Recognition of an XRE family transcriptional regulator by a nanobody

An arginine stood out on one helix of the target, an XRE family transcriptional regulator, placing a positive charge beside a patch of isoleucine and leucine bordered by glutamates. This was the site for which a nanobody (VHH) binder was designed. All structures and binding effects described here were predicted by computation, and none was measured.

Target sequence: MDSASELRERVKTMRRSAMAAALRNINLHVFKSKASAKQLSEYVADRLEVEPIEVRLWLIGEGVPESHVAGLLAVLNENSVWARHQLLPSERLAKAYEEDLYA

Starting nanobody: EVQLVESGGGLVQAGDSLRLSCTASGRISSSAFFAWFRQAPGKEREFVSVIHWSGGRADYADSVRGRFSISADSAKNTVYLQMNSLKPEDTAVYYCAVINVYGGYDQRLNKDQVHWGQGTQVTVSS

Predicted starting complex, target first:
Amino acid sequence: MDSASELRERVKTMRRSAMAAALRNINLHVFKSKASAKQLSEYVADRLEVEPIEVRLWLIGEGVPESHVAGLLAVLNENSVWARHQLLPSERLAKAYEEDLYA
Amino acid sequence: EVQLVESGGGLVQAGDSLRLSCTASGRISSSAFFAWFRQAPGKEREFVSVIHWSGGRADYADSVRGRFSISADSAKNTVYLQMNSLKPEDTAVYYCAVINVYGGYDQRLNKDQVHWGQGTQVTVSS
Repeated sequence: MDSASELRERVKTMRRSAMAAALRNINLHVFKSKASAKQLSEYVADRLEVEPIEVRLWLIGEGVPESHVAGLLAVLNENSVWARHQLLPSERLAKAYEEDLYA
Repeated sequence: EVQLVESGGGLVQAGDSLRLSCTASGRISSSAFFAWFRQAPGKEREFVSVIHWSGGRADYADSVRGRFSISADSAKNTVYLQMNSLKPEDTAVYYCAVINVYGGYDQRLNKDQVHWGQGTQVTVSS
């Protein structure tokens, strides 16, 4: 795997982690951290007008798709303060983070 | 066009193990997902497990977590569902599905992106 491929994989990992953090935030604020994975995926899917399986795909794939970021932010921002870049970190942001880690 | 051939179903006793196989013919995208669903008589089809084809990351329904394991063998174009500690409530027709995310995952999922197998019966007697 070359350096460009490694950066792309790092960005995908950051997006998956952000999606997981988003769901934990929703669970905390909406369900007092008591929702099952099924309940949480169904809640988010209903709010975003997608199928519950799609939410699970985001968690194991590449995070929330760009087309659904605004919807997910709206859900999160009912109880929190989230920005787009926290869900969709760029390659530039991922590279800057890596440089800070090794500097 | 992807075609799926399922195998491994049967009649077993509670506590037994069984391994289902799902072999895909045709090209599988690196961004594709394979899933298992099941449907008991008179019930809606329910999610069991999903795996990211190229990445190997998996997720499970709460009712099977810790008992079932999904895995992929890319050389054989095959996905497996290892089912341990089987219970009568696991009795169902098990369906394999492939979810092809053509042009990336930004597309809204629809029925044309999901291809289903014919199903294999699993019966767990008490």

Residues were numbered sequentially along each chain, without an antibody numbering scheme. Initially, binder Phe33, Phe37, Phe47, Val50 and Ile99 covered the patch formed by target Ile53, Leu57 and Ile60, while binder Asp59 paired with the arginine, Arg56. Each candidate was compared with the parent sequence, the best design up to that point, and its substitutions were retained only if it ranked higher.

The first candidate carried p.Arg57Asn in CDR2. Binder Arg57 had rested against target Arg16 and Ile60 and hydrogen-bonded to the Ile60 backbone. The substitution was predicted to be beneficial and was kept. Asparagine preserved the Ile60 contacts and left Arg16, while a shift in pose let binder Ser31 bond to target Glu62. Relief of charge repulsion may have contributed in this background, though it could not be separated from the wider rearrangement.

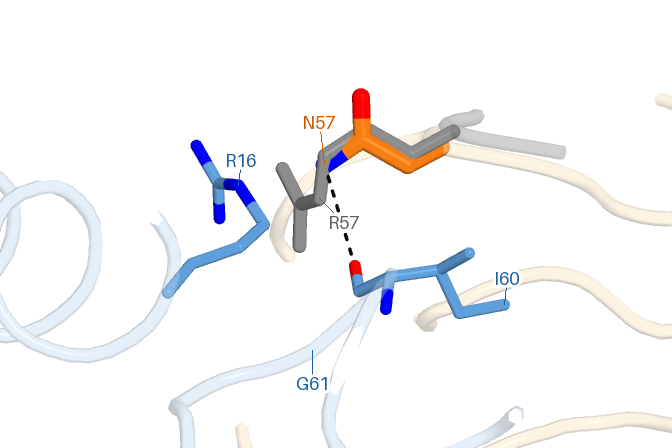
The p.Arg57Asn substitution, with the old side chain gray, the new one orange, and target Arg16, Ile60 and Gly61 blue. The close-ups each come from a single predicted structure, whose polar contacts are dashed; only those that persist from model to model count as bonds in the text.

Next, p.Ser30Tyr in CDR1 was paired with p.Ile99Asn in CDR3. The serine had hydrogen-bonded to target Lys12, and the isoleucine had lain against target Leu57. The pair was predicted to be severely deleterious, and no reliable binding pose emerged. Either a bulky ring replacing a hydrogen-bonding serine or an amide on the hydrophobic patch could have been responsible.

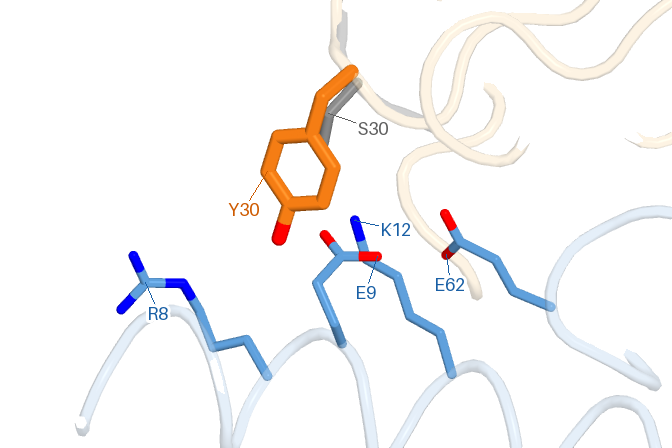
The p.Ser30Tyr substitution, overlaid on the earlier pose, with target Arg8, Glu9, Lys12 and Glu62.

Another candidate combined p.Tyr102Pro and p.Asp106Ser in CDR3. The tyrosine had touched target Glu62 and Pro65 and bonded to the backbone of Glu62 and Gly63, whereas the aspartate had no stable partner. Together they were predicted to be helpful, and both entered the parent sequence. Proline made no lasting contact and serine only grazed Pro65, but the pose shifted, bringing binder Val50 to target Ile53 and binder Asp62 to the backbone of target Ala37. Removing a negative charge near an acidic target loop may have helped, although neither substitution was tested alone.

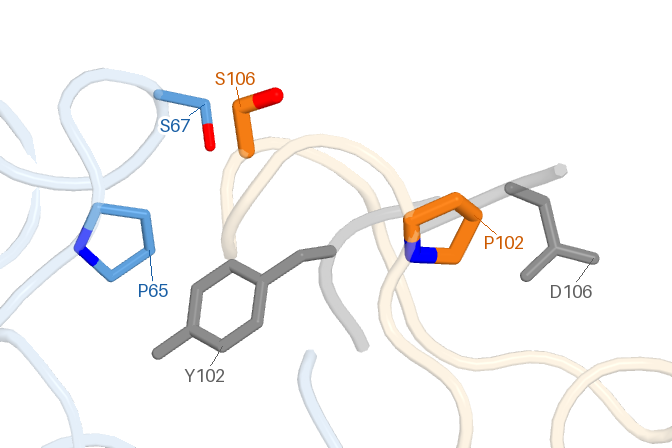
The p.Tyr102Pro and p.Asp106Ser substitutions with target Pro65 and Ser67.

The single substitution p.Ile99Ala shortened the CDR3 side chain that met target Leu57. It was predicted to be very harmful. Alanine had no steady contact, and the binder shifted, separating its Phe47 from target Arg56 and its Val50 from target Ile53. The nonpolar bulk of isoleucine probably helped to seat the whole binding face.

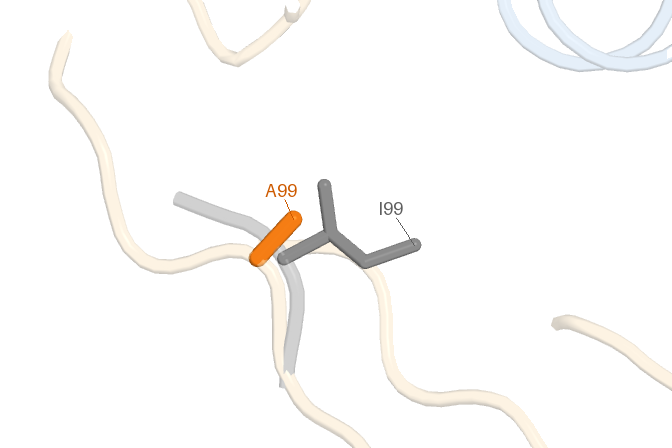
The binder site of p.Ile99Ala.

Glycines without stable target contacts were replaced by p.Gly55Ser in CDR2 and p.Gly103Ser in CDR3. The combination was predicted to be neutral and was not retained. Binder Ser55 brushed target Ile60, and Ser103 hydrogen-bonded to target Glu62. Such a bond competes with water, which may explain why it brought no evident gain here.

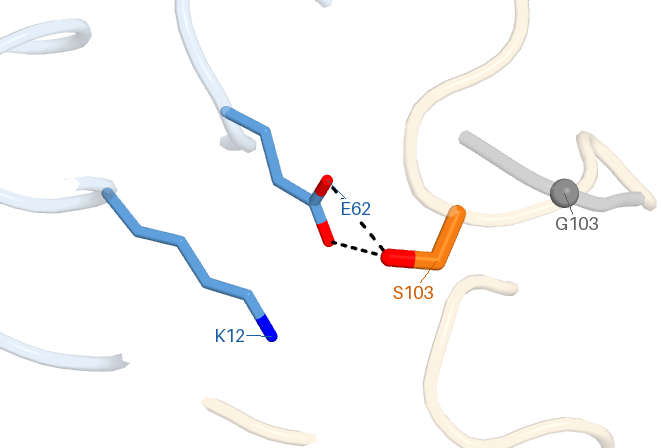
The p.Gly103Ser substitution with target Lys12 and Glu62.

The following candidate joined p.Asp59Tyr in CDR2 to p.Arg108Ser in CDR3. The aspartate had formed a salt bridge with target Arg56, and the arginine had leaned on target Glu49. A strongly deleterious effect was predicted. Tyrosine lay against target Arg56 and Ile60, serine made only glancing contacts, and binder Phe47 and Tyr60 lost their hold on Arg56 as the pose moved. Disruption around Arg56 was a likely cause, though shortening residue 108 may have added to it.

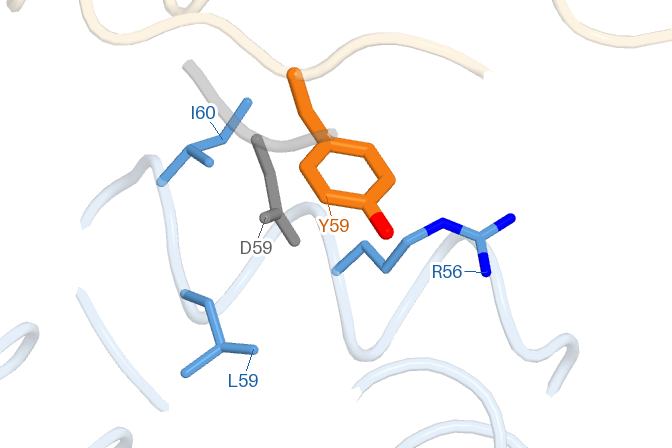
The p.Asp59Tyr substitution with target Arg56, Leu59 and Ile60.

With p.Ser31Asn in CDR1 and p.Pro102Tyr in CDR3, neither outgoing residue had a steady target partner. These substitutions were predicted to be harmless, and the parent sequence stood. Asparagine just reached target Glu62, while the restored tyrosine did not recover its former contacts, suggesting that proline itself was not essential.

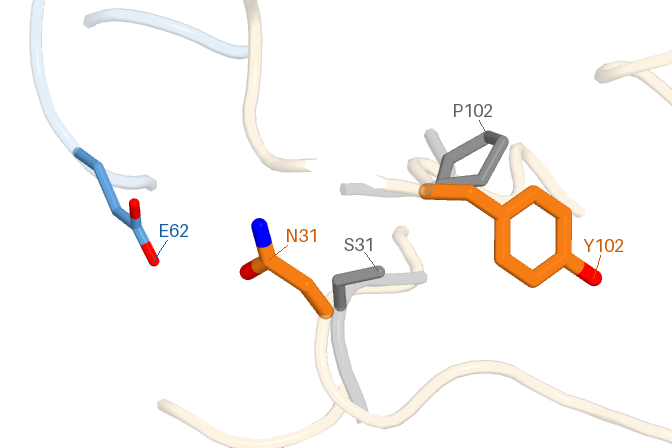
The p.Ser31Asn and p.Pro102Tyr substitutions with target Glu62.

In CDR3, p.Gly103Pro replaced a glycine that made no lasting contact. The prediction was neutral. Proline did not engage the target either, and the loop apparently tolerated its more restricted backbone.

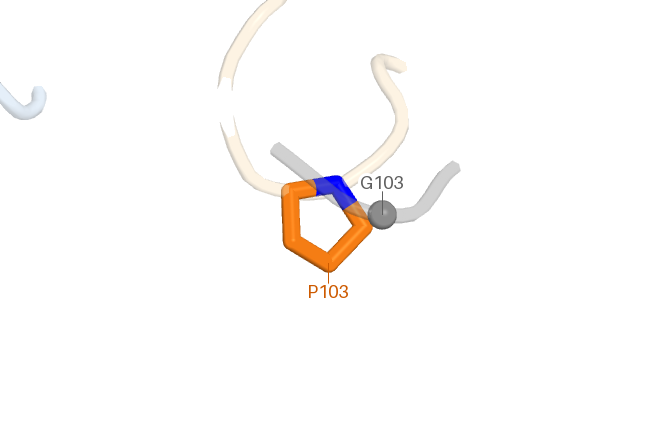
The binder site of p.Gly103Pro.

The substitutions p.Val50Ile in CDR2 and p.Tyr105Phe in CDR3 came together. The valine had touched target Ile53 and Ile60, and the tyrosine target Pro65. Although chemically conservative, the pair was predicted to be highly deleterious. Isoleucine additionally reached target Leu57, phenylalanine moved to target Glu62, and the backbone of binder Tyr60 lost its bond to Arg56. Crowding at position 50 or removal of the tyrosine hydroxyl might have disturbed the fit.

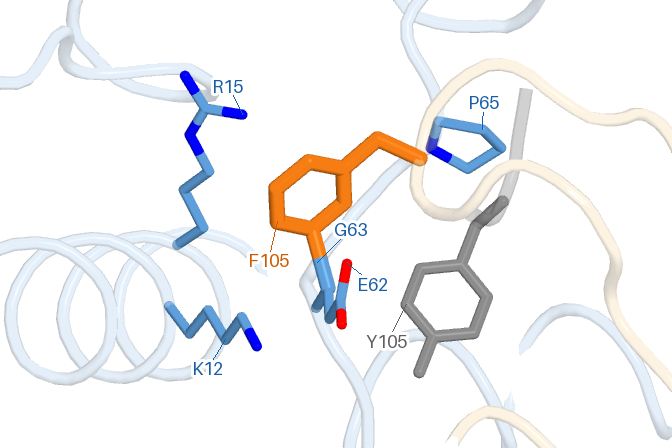
The p.Tyr105Phe substitution with target Lys12, Arg15, Glu62, Gly63 and Pro65.

In CDR1, p.Ser29Leu enlarged a residue with no stable target contact. It was predicted to be harmless but offered no advantage. Leucine also found no partner, presumably because the position lay outside the binding face.

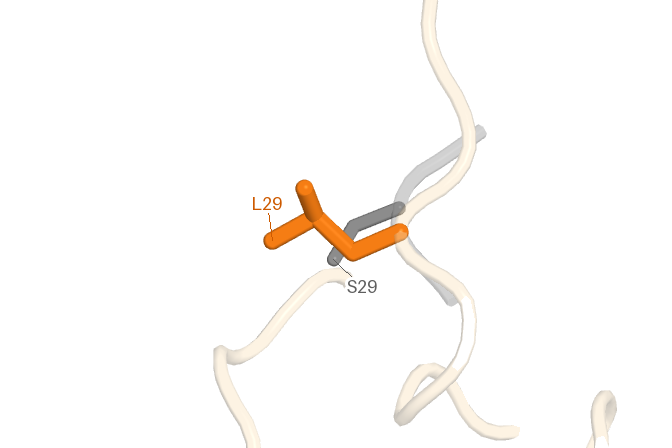
The binder site of p.Ser29Leu.

A further candidate carried p.Phe33Met in CDR1 and p.Asn57Trp in CDR2. The phenylalanine had covered target Leu57, Ile60 and Gly61, and the asparagine had touched Ile60 and bonded to its backbone. The combination was predicted to be very harmful, and the binder could not be placed with confidence. Losing the flat ring or the backbone bond were both plausible causes.

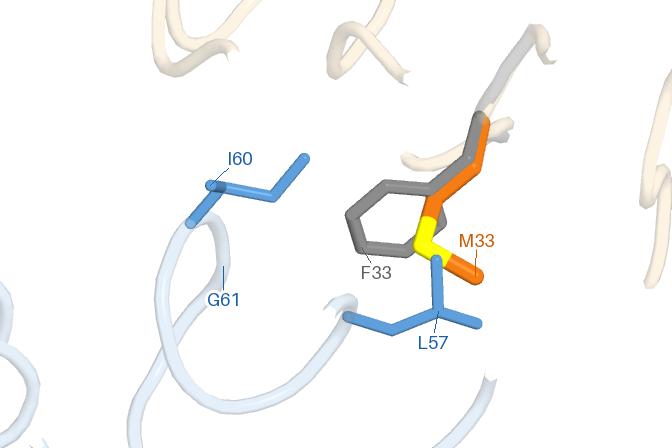
The p.Phe33Met substitution, overlaid on the earlier pose, with target Leu57, Ile60 and Gly61.

Then p.Asp59Ala and p.Tyr105Leu replaced the salt-bridge partner of target Arg56 and the ring beside target Pro65. This pair was predicted to be strongly deleterious. Alanine scarcely reached target Ile60, and leucine only skimmed Leu57 and Pro65. The result was consistent with a need for the carboxylate, the tyrosine or both.

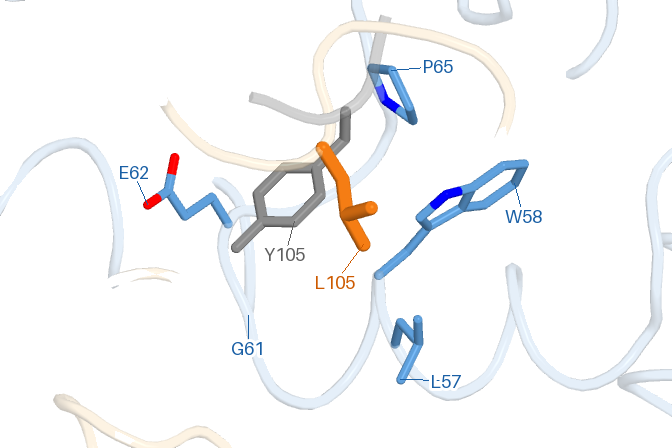
The p.Tyr105Leu substitution with target Leu57, Trp58, Gly61, Glu62 and Pro65.

The substitutions p.Asn57Arg and p.Gly103Ser replaced the asparagine bonded to target Ile60 and a glycine without a steady partner. They were predicted to be beneficial and were carried forward. Arginine kept the Ile60 backbone bond and again lay against target Arg16, serine bonded to target Glu62, and binder Phe37 regained target Ile53. Because removing this arginine had earlier been favored, and Ser103 had been part of a neutral pair, the gain probably depended on context. With CDR3 altered, the arginine's packing may have outweighed its charge repulsion.

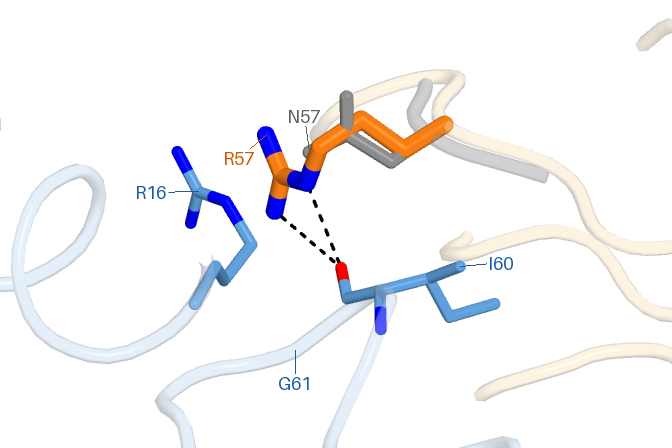
The p.Asn57Arg substitution with target Arg16, Ile60 and Gly61.

Another pairing, p.Phe33Asp with p.Val50Leu, changed the ring over target Leu57, Ile60 and Gly61 and the valine against Ile53 and Ile60. It was predicted to be severely harmful and yielded no dependable pose. Burying a carboxylate on a nonpolar patch would probably be costly, and the larger leucine may also have fitted poorly.

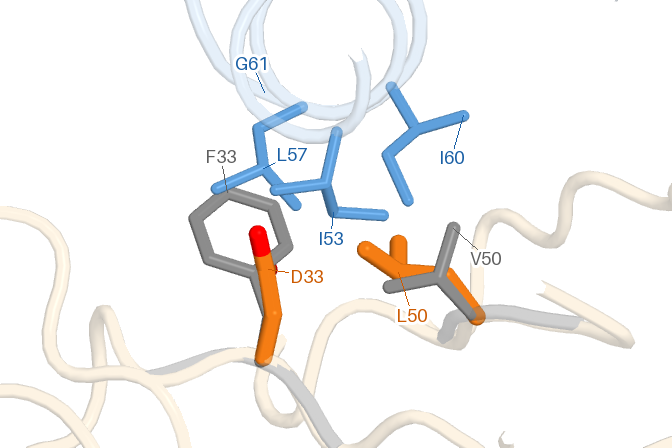
The p.Phe33Asp and p.Val50Leu substitutions, overlaid on the earlier pose, with target Ile53, Leu57, Ile60 and Gly61.

Within CDR3, p.Pro102Ser and p.Gln113Asn altered residues that lacked persistent target contacts. Their joint effect was predicted to be neutral. Neither new residue engaged the target, although binder Tyr105 settled against target Pro65, and both positions appeared permissive.

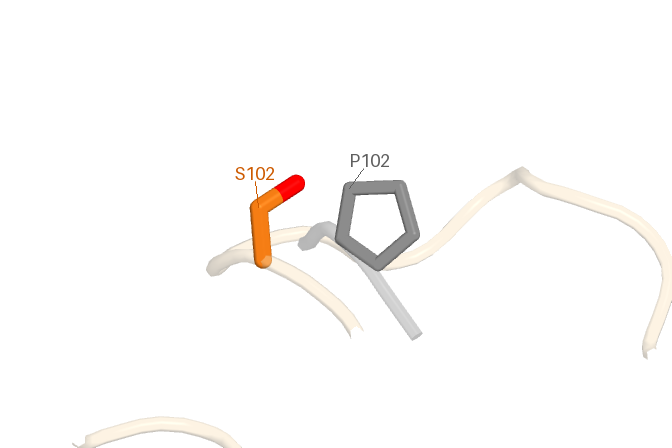
The binder site of p.Pro102Ser.

In the same loop, p.Ser106Gln accompanied p.Gln107Thr. The serine had grazed target Pro65, Ser67 and His68, and the glutamine Glu54, Ser67 and His68. The exchange was predicted to be harmless and was not adopted. Binder Gln106 brushed only Ser67, and Thr107 only Glu54, so these peripheral contacts probably contributed little.

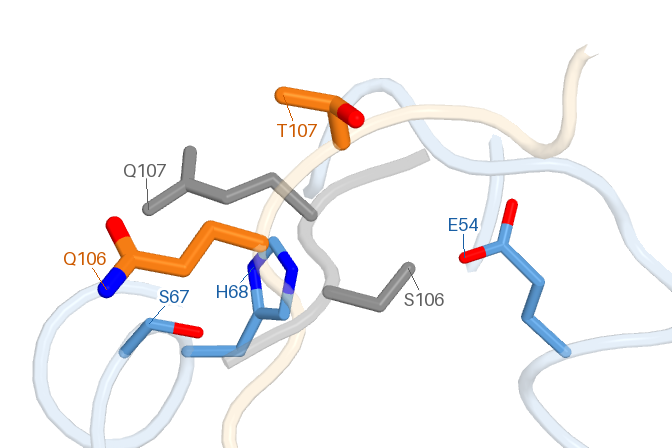
The p.Ser106Gln and p.Gln107Thr substitutions with target Glu54, Ser67 and His68.

On its own, p.Arg57Trp replaced the arginine that lay against target Arg16 and Ile60 and bonded to the Ile60 backbone. It was predicted to be deleterious. Tryptophan still touched both residues, but the backbone bond disappeared, as did the bond from binder Ser103 to target Glu62. Packing alone evidently did not replace the hydrogen bond that arginine and asparagine had each supplied.

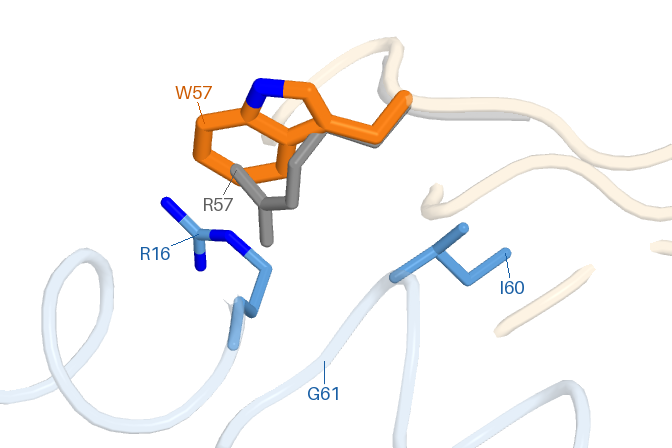
The p.Arg57Trp substitution with target Arg16, Ile60 and Gly61.

The best design overall was the candidate that introduced p.Asn57Arg with p.Gly103Ser. It ranked far above the start in predicted binding, and its interface was modelled with confidence. Since position 57 had reverted, its net substitutions were p.Tyr102Pro, p.Gly103Ser and p.Asp106Ser.

Final nanobody: EVQLVESGGGLVQAGDSLRLSCTASGRISSSAFFAWFRQAPGKEREFVSVIHWSGGRADYADSVRGRFSISADSAKNTVYLQMNSLKPEDTAVYYCAVINVPSGYSQRLNKDQVHWGQGTQVTVSS

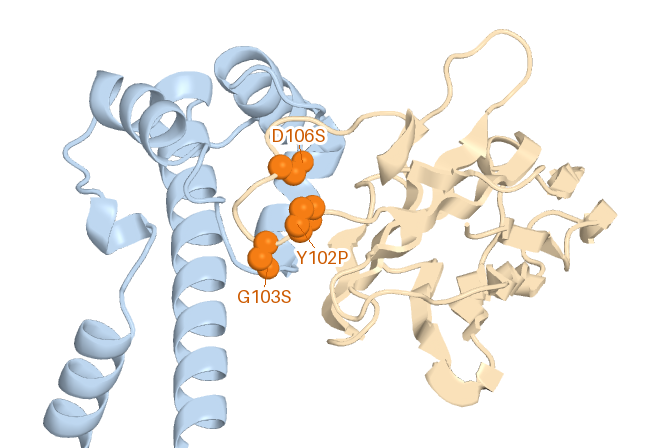
The whole final complex, with the target pale blue, the binder pale orange and side chains that differ from the start as orange spheres.

The predictions favored a closely fitted nonpolar cover for target Ile53, Leu57 and Ile60, built from aromatic rings at binder positions 33, 37 and 47, valine at 50 and isoleucine at 99. Of these, only Ile99 was tested in isolation. Target Arg56 was best met by the carboxylate of binder Asp59 and the backbone of Tyr60, and the Ile60 backbone by a well-placed hydrogen-bond donor, arginine or asparagine, at binder position 57. Along the acidic rim, the favored CDR3 kept Tyr105, had an uncharged residue at 106, and bonded through Ser103 to target Glu62, through Arg108 to Glu49 and Glu51, and through the Leu109 backbone to Glu54.

Binder positions 29, 31, 55, 102, 107 and 113 tolerated the substitutions tried. The predictions disfavored shrinking Ile99, placing tryptophan at 57, and combinations that put polar groups on the hydrophobic patch, enlarged Val50, replaced Phe33 or Tyr105, or deprived target Arg56 of its acidic partner.